# Reshaping a minibinder against Cupin

The target was Cupin, with this sequence: MSSDSDSDGDTGLDEYAAALADPGLEPGDGEVETAELVVTDDVLVKAFALGPGAELEAHDHPDSTNVFHVLEGTVTVVRGEDEEAIEAPGVVRHDRGVPHGARNETEETVIFTASLCPLPS

The starting binder was: QETLEEEAIKVFEWYVKLFPDMEDPKEAKILLFAGLTSLGLYLIRKTGDIKKAKKAIDAVKKKYKKELKDVFR

Predicted complex (target, then binder):
Amino acid sequence: MSSDSDSDGDTGLDEYAAALADPGLEPGDGEVETAELVVTDDVLVKAFALGPGAELEAHDHPDSTNVFHVLEGTVTVVRGEDEEAIEAPGVVRHDRGVPHGARNETEETVIFTASLCPLPS
Amino acid sequence: QETLEEEAIKVFEWYVKLFPDMEDPKEAKILLFAGLTSLGLYLIRKTGDIKKAKKAIDAVKKKYKKELKDVFR
């Protein structure tokens, strides 16, 4: 006689690694496509794919830290008057209340994720 | 030239170094865990090979076992 073990919902390291997937984002010129990769009580991880020339308007998250992980291409991050080009692989942290936008000023697709903790209201 | 595992470890080391000055160490650990998802996507898109990406993630998990343990409890 064999018995099955139920996972009791312990969250942990394996949940993130075991759920590895490519959402298949393929934006056209000027387009932004997105996919939510992880949504938990504690964190949102959202993938953004920007086609050539695409823009994502500046937002702030007054109660959340937001981390960009740049995975493909070079994204131009805009914070007020400042701009910074970040090439993959790259990472930048936006502390609470720092508005930021993104542009793809290249001829290639840009992929980055935004990880927000806690979830924005 | 570095292996995929070596690259993944190097990229995740950058993620680990991003957070030591955050006010909330629990939030920092949560965001580090989220970095595994982002690293996984990076590796999948770079290689087109989910099996290779998983092996590299396993190497990262092994190297950073202490940093990644018990983030929510």

Every structure and outcome here was computed, and none was measured at the bench.

## Step 1: Helices 2 and 3

The first swaps in the binder were S38→A, L41→G, A53→F and K54→Q. S38 had hydrogen-bonded to target T113, L41 had rested against target D22, P23 and L71, and the other two lay by target L20.

With these swaps present, the binder's hold was predicted to loosen sharply, and no reliable binding arrangement emerged. Stripping side chains from helix 2 may have removed important support.

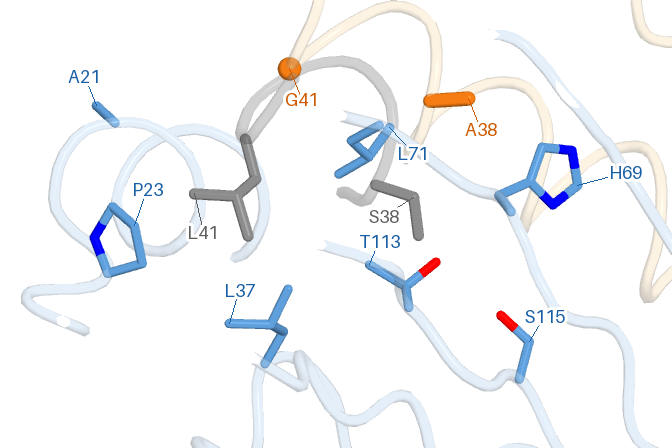
S38→A and L41→G near target P23, H69, L71 and T113, with old side chains gray, new ones orange and target residues blue. In every panel, a dashed line is a polar contact in that particular model; the text goes by what most predictions agree on, which may be fewer bonds.

## Step 2: Positions 22 and 30

Next came M22→I and I30→N. M22 had touched target T65 and R93, while I30 met target D42, V43 and C117.

Under this pair, predicted binding was about the same, so the starting design remained the baseline. I22 kept only R93 and N30 only C117, suggesting that the other contacts were dispensable.

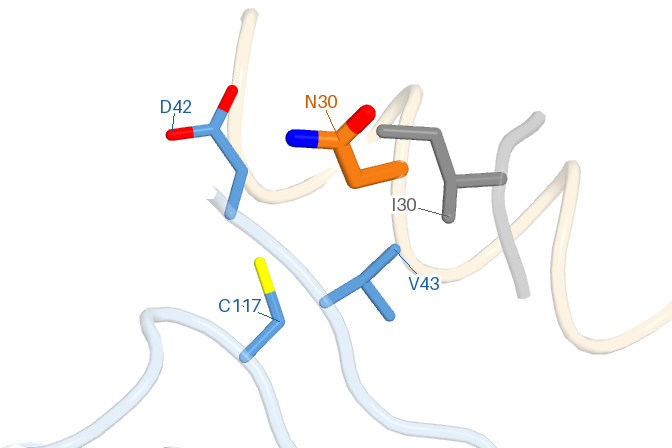
I30→N beside target D42, V43 and C117.

## Step 3: Across the helices

This step combined Y15→F, E27→D, R45→H and K54→V. Y15 had touched target H69 and V91, and K54 target L20. Salt bridges linked E27 to target R96, and R45 to target D22 and E72.

Computed binding afterward was weaker, and the binder shifted. D27 kept its bridge but lost a hydrogen bond to target T65, while H45 traded salt bridges for a hydrogen bond to E72. The shorter side chains may have lacked reach.

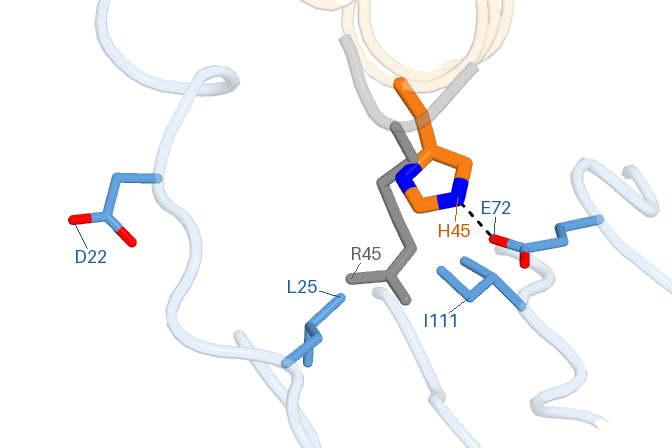
R45→H beside target D22, E72 and I111.

## Step 4: Two arginines

L18→R replaced a leucine lying against target V67, V91 and R93, and K61→R altered the salt-bridge partner of target D14.

The binder bearing both was predicted to stick less well than the baseline. It moved, leaving R18 against V91 alone and R61 grazing target L13. A charged group probably suited the valine patch poorly.

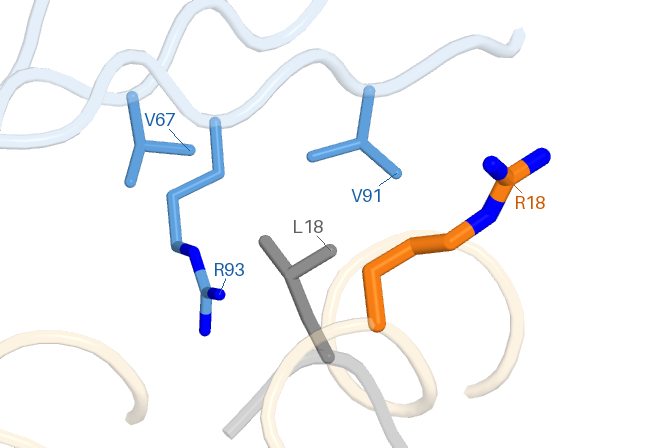
L18→R beside target V67, V91 and R93.

## Step 5: Nonpolar replacements

The swaps were I30→M, G35→L, A53→W and K61→A. I30 had touched target D42, V43 and C117, and K61 had paired with target D14. G35 and A53 only brushed target H69 and L20, respectively.

With all four present, the modelled hold loosened greatly. No trustworthy pose remained to explain why, though crowding at the formerly small positions was plausible.

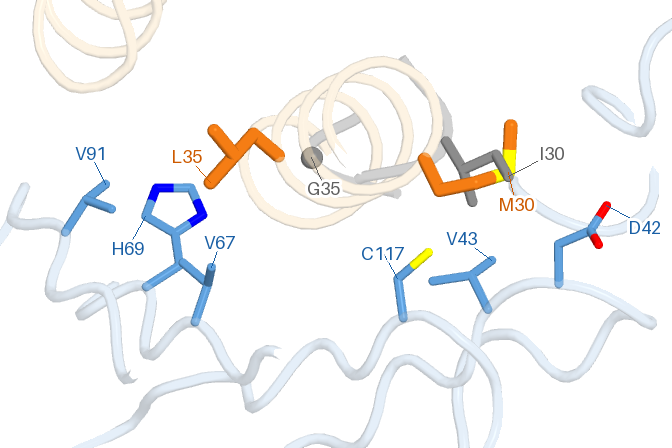
I30→M and G35→L near target V43, H69 and C117.

## Step 6: Helices 1 and 2

W14→G, F19→L, I30→N and T37→V came together. W14 had skimmed target V91, F19 met target V67 and R93, I30 sat by target V43 and C117, and T37 touched target L37 and V38.

Under these swaps, predicted binding was better, and all four entered the baseline. V37 added contacts with target Y16 and V45, while L19 and N30 touched less than their predecessors. Exchanging threonine's hydroxyl for a methyl likely suited that greasy patch, although the swap was not tested alone.

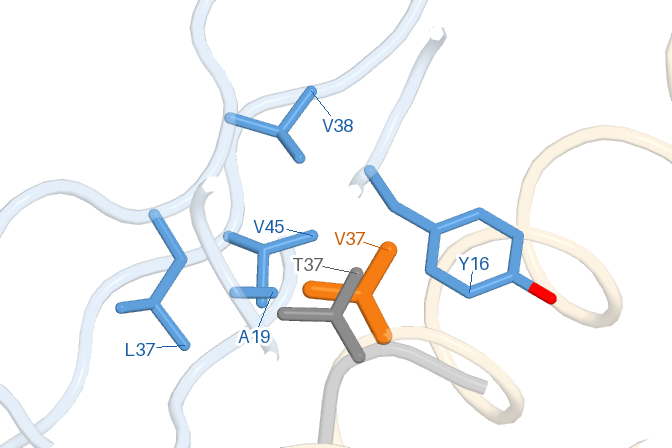
T37→V among target Y16, L37, V38 and V45.

## Step 7: Positions 14 and 22

G14→W restored tryptophan where glycine had grazed target V91, and M22→I changed a neighbor of target R93.

Predicted binding afterward was essentially the same, and neither swap was kept. W14 reached target P89 and I22 stayed on R93, but binder V11 lost a backbone hydrogen bond to target H69. Gains and losses may have cancelled.

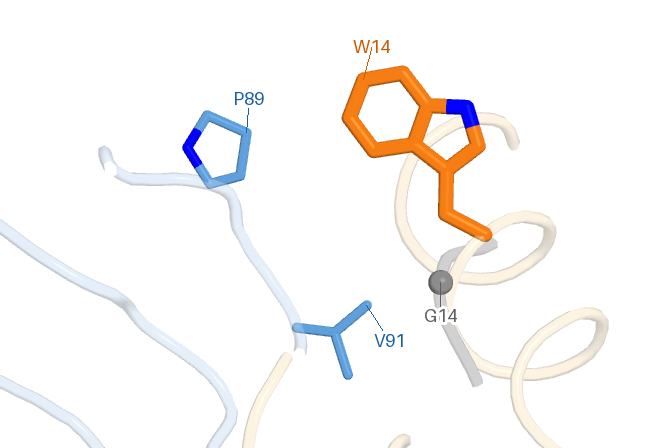
G14→W beside target P89 and V91.

## Step 8: Rings and a charge reversal

This step made V11→F, Y15→I, E27→R and F72→V. V11 and Y15 had both contacted target H69, E27 had bridged to target R96, and F72 touched target Y16.

The resulting binder was expected to stick about as well as the baseline, which stayed. R27 hydrogen-bonded to target T65 and the backbone of target D63, while F11 reached target L71. These contacts may have offset the missing R96 bridge.

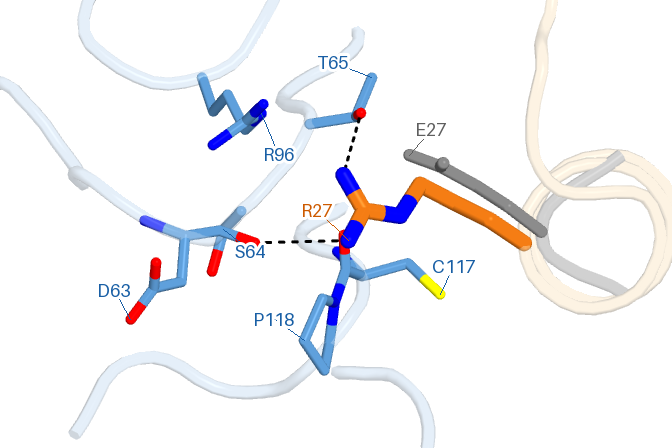
E27→R beside target D63, T65 and R96.

## Step 9: Positions 38 and 44

S38→Y replaced a serine hydrogen-bonded to target H69 and T113. I44→L changed a residue resting on target L20 and D22.

With both present, the hold was predicted to loosen. The binder shifted, Y38 bonded to the backbone of target V70 instead, and L44 merely skimmed target A17. Tyrosine was probably too large for serine's niche.

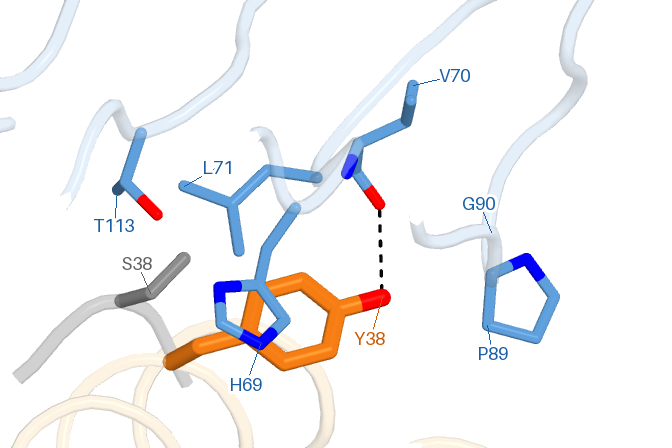
S38→Y near target H69, V70, L71 and T113.

## Step 10: Two polar replacements

M22→Q and V37→E followed. M22 had leaned on target R93, and V37 had nestled among target Y16, L37, V38 and V45.

Under this pair, computed binding was worse. In a shifted pose, Q22 had no lasting contact, while E37 kept V38 and bonded to the backbone of target G12. The hydrophobic patch likely disfavored a buried charge.

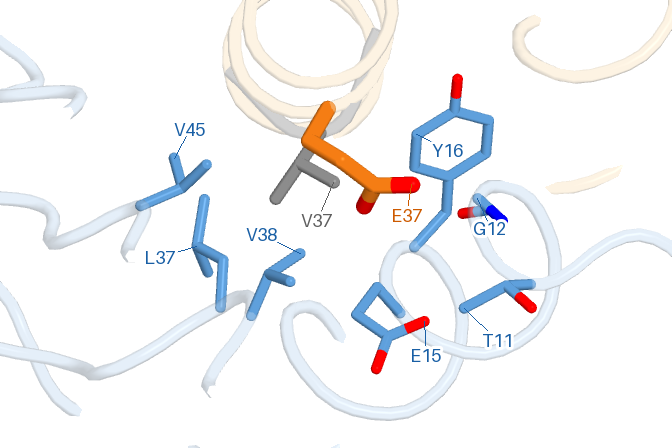
V37→E near target G12, Y16, V38 and V45.

## Step 11: The end of helix 1

P20→E changed a residue without a stable target contact, and M22→I revisited the neighbor of target R93.

Predicted binding afterward was stronger, and both swaps joined the baseline. E20 still had no steady partner and I22 stayed on R93, but binder L18 regained its backbone hydrogen bond to R93, and binder D21 its salt bridge. Since M22→I had appeared in two neutral steps, replacing proline may have been what let the loop settle.

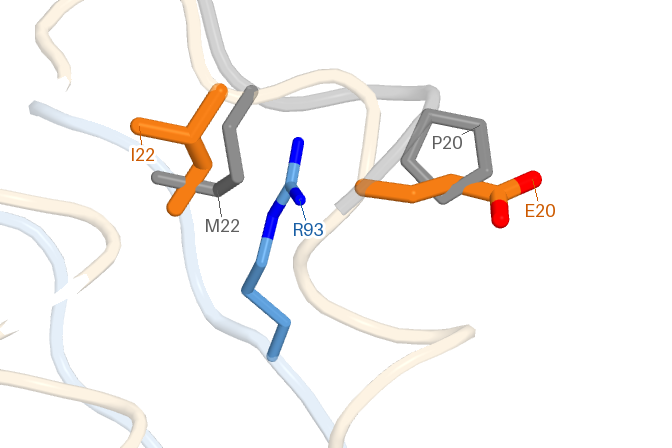
M22→I and P20→E with target R93.

## Step 12: Revisiting earlier positions

E20→P, N30→I and V37→T restored starting residues, alongside I22→A. E20 had been free of lasting contacts, I22 touched target R93, N30 target C117, and V37 target L37 and V38.

This binder was predicted to stick less well than the baseline. Its pose changed: P20 met R93 and I30 recovered target D42 and V43, but A22 disengaged and binder D21 lost its bridge. A disturbed loop or the more polar T37 could have been responsible.

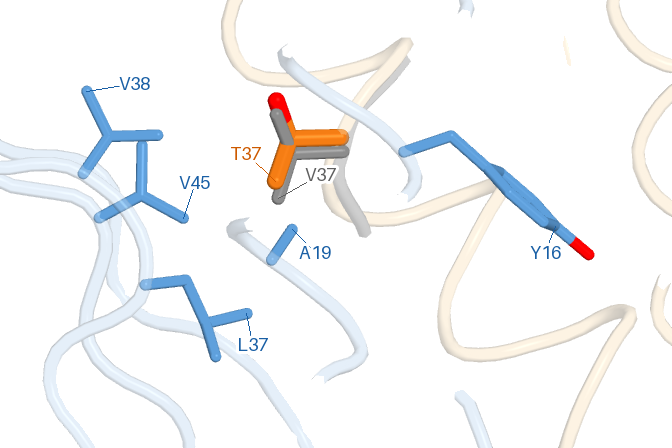
V37→T among target Y16, L37, V38 and V45.

## Step 13: Along helix 2

The swaps were N30→K, F33→W, A34→H and V37→S. N30 had touched target C117, F33 and V37 shared target V38, and A34 lightly brushed target V43 and V45.

With these in place, the modelled hold loosened. The binder moved, K30 bridged to target D42, and H34 pressed against those valines. W33 lost steady contact and S37 met only target Y16. The bulkier histidine may have displaced its neighbors.

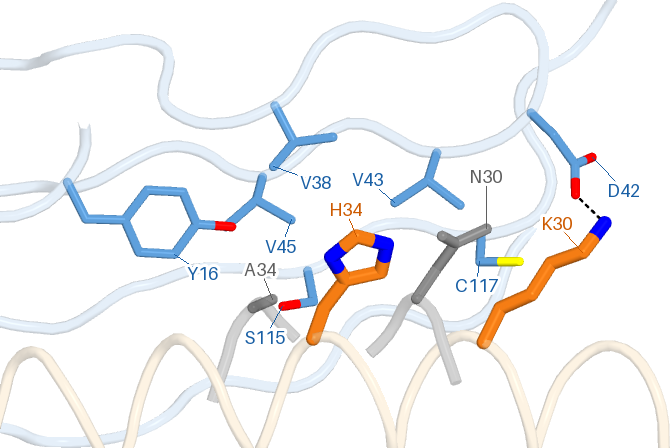
A34→H and N30→K near target V38, D42, V43 and V45.

## Step 14: Positions 15 and 22

Y15→F removed a hydroxyl from the ring touching target H69 and V91, while I22→E put an acid where isoleucine met target R93.

Under these swaps, predicted binding was worse, even though F15 kept its partners and E22 formed a salt bridge with R93. Those local contacts did not explain the decline.

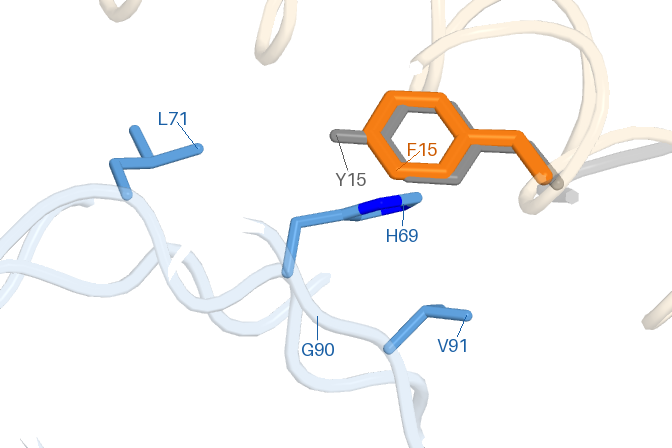
Y15→F beside target H69 and V91.

## Step 15: Changing charges

This step combined D21→N, E27→N, L31→M and R45→E. D21 had bridged to target R93, E27 to target R96, and R45 to target D22 and E72. L31 lay against target T65, V67, S115 and C117.

Computed binding afterward was weaker, with a shifted pose. M31 kept leucine's partners, but those salt bridges vanished and E45 sat near the like-charged E72. Poorer charge pairing was the likely cause.

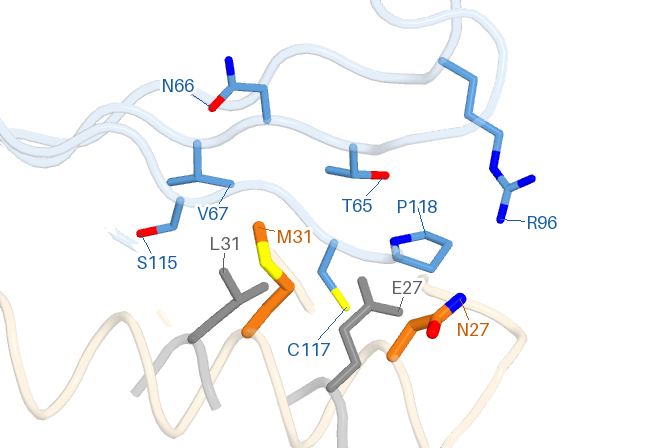
L31→M and E27→N near target T65, V67, R96 and C117.

## Step 16: Side-chain size and shape

Next were L19→F, G35→Q, L41→F and I44→L. L19 had grazed target V67 and R93, and G35 target H69. L41 touched target D22, P23 and L71, and I44 target L20 and A21.

The binder bearing them was expected to stick less well than the baseline. F41 spread onto target L37, A47 and T113, and Q35 hydrogen-bonded to target S115, which binder L31 no longer touched. Added bulk may have disrupted existing packing.

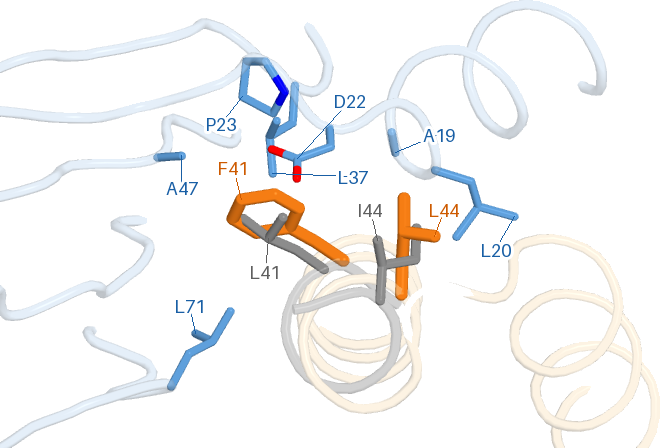
L41→F and I44→L near target L20, P23, L37 and L71.

## Step 17: Helices 1 and 3

V11→A, L18→P, L19→M and K54→L came together. V11 had touched target P89, L18 target V67, V91 and R93, and K54 target L20. L19 only skimmed V67 and R93.

With these present, the hold was predicted to loosen. A11 and L54 lost steady contact, and P18 gave up V67, although M19 settled against it. Proline may also have strained helix 1.

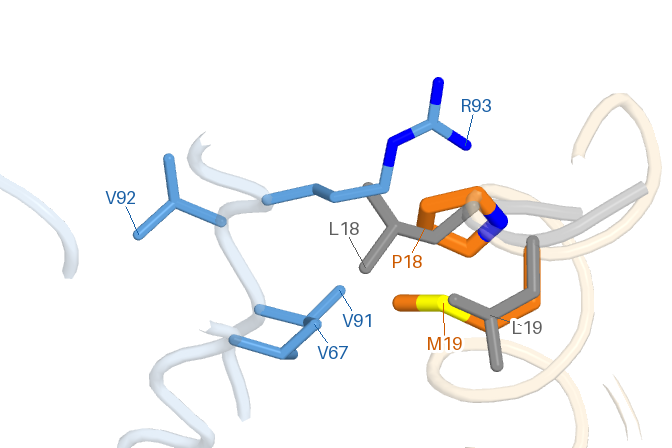
L18→P and L19→M beside target V67, V91 and R93.

## Step 18: The loop and helix 2

The swaps were D21→N, E27→W, V37→A and Y42→W. The acids had bridged to target R93 and R96, V37 touched target L37 and V38, and Y42 target L71 and P89.

Under this set, predicted binding was far worse. W27 lay against R96 without a complementary charge, N21 and A37 scarcely reached their partners, and W42 lost P89. Weakening charged and hydrophobic contacts together probably compounded the cost.

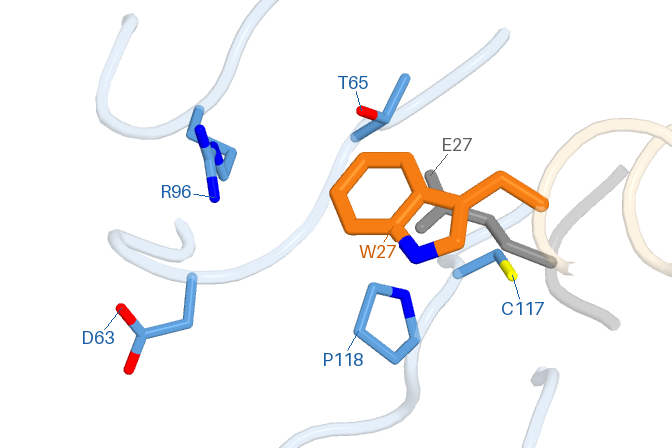
E27→W beside target T65, R96, C117 and P118.

## Step 19: From the terminus to helix 2

This step made Q1→S, G14→W, Y15→T and L41→I. Q1 and G14 had no lasting partners, Y15 touched target H69 and V91, and L41 target D22, P23 and L71.

Predicted binding afterward was stronger, and all four swaps were kept. W14 reached target P89, T15 retained H69, and I41 sat against target L37 and L71. Isoleucine may have fitted those leucines better, but no swap was isolated, and G14→W had earlier been part of a neutral step.

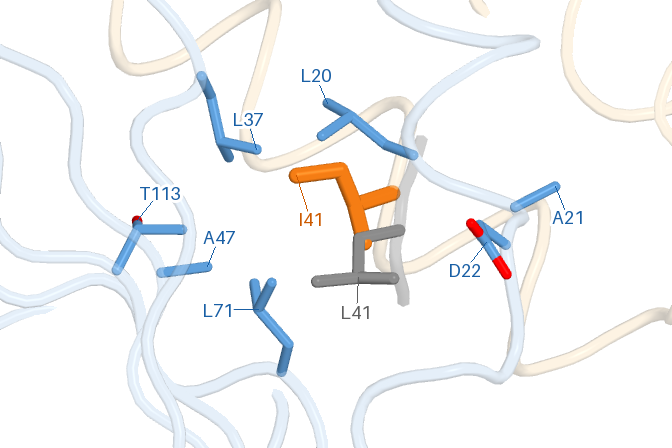
L41→I near target D22, L37 and L71.

## What this target wants

The best design carried the swaps from steps 6, 11 and 19, with position 14 back at tryptophan. It was predicted to bind far better than the start, through a confidently modelled interface.

Its sequence was: SETLEEEAIKVFEWTVKLLEDIEDPKEAKNLLFAGLVSLGIYLIRKTGDIKKAKKAIDAVKKKYKKELKDVFR

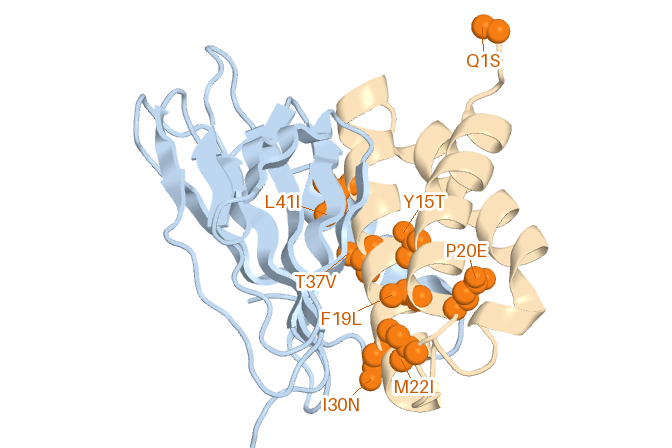
The final complex, with the target pale blue, the binder pale orange and side chains that differ from the start as orange spheres.

The predictions favor a compact, mostly hydrophobic face on binder helix 2: L31 against target V67 and C117, V37 against target V38, and I41 and Y42 against target L71. Small residues appear to suit binder positions 34, 35 and 38, with serine at 38 hydrogen-bonding to target T113. On binder helix 1, nonpolar V11 and W14 cover target P89, and L18 covers target V91.

Around that core, they favor complementary charges: binder D21 with target R93, binder E27 with target R96, and binder R45 with target E72. Arginine at binder position 27 was nevertheless tolerated in one combination. Binder E20 and I22 together appear to support the loop beside R93.

The predictions disfavored designs with bulky residues at the binder's small positions, polar or shortened ones at 37, arginine or proline at 18, or an acid at 22 or 45. Because every step combined swaps, these preferences remain inferences.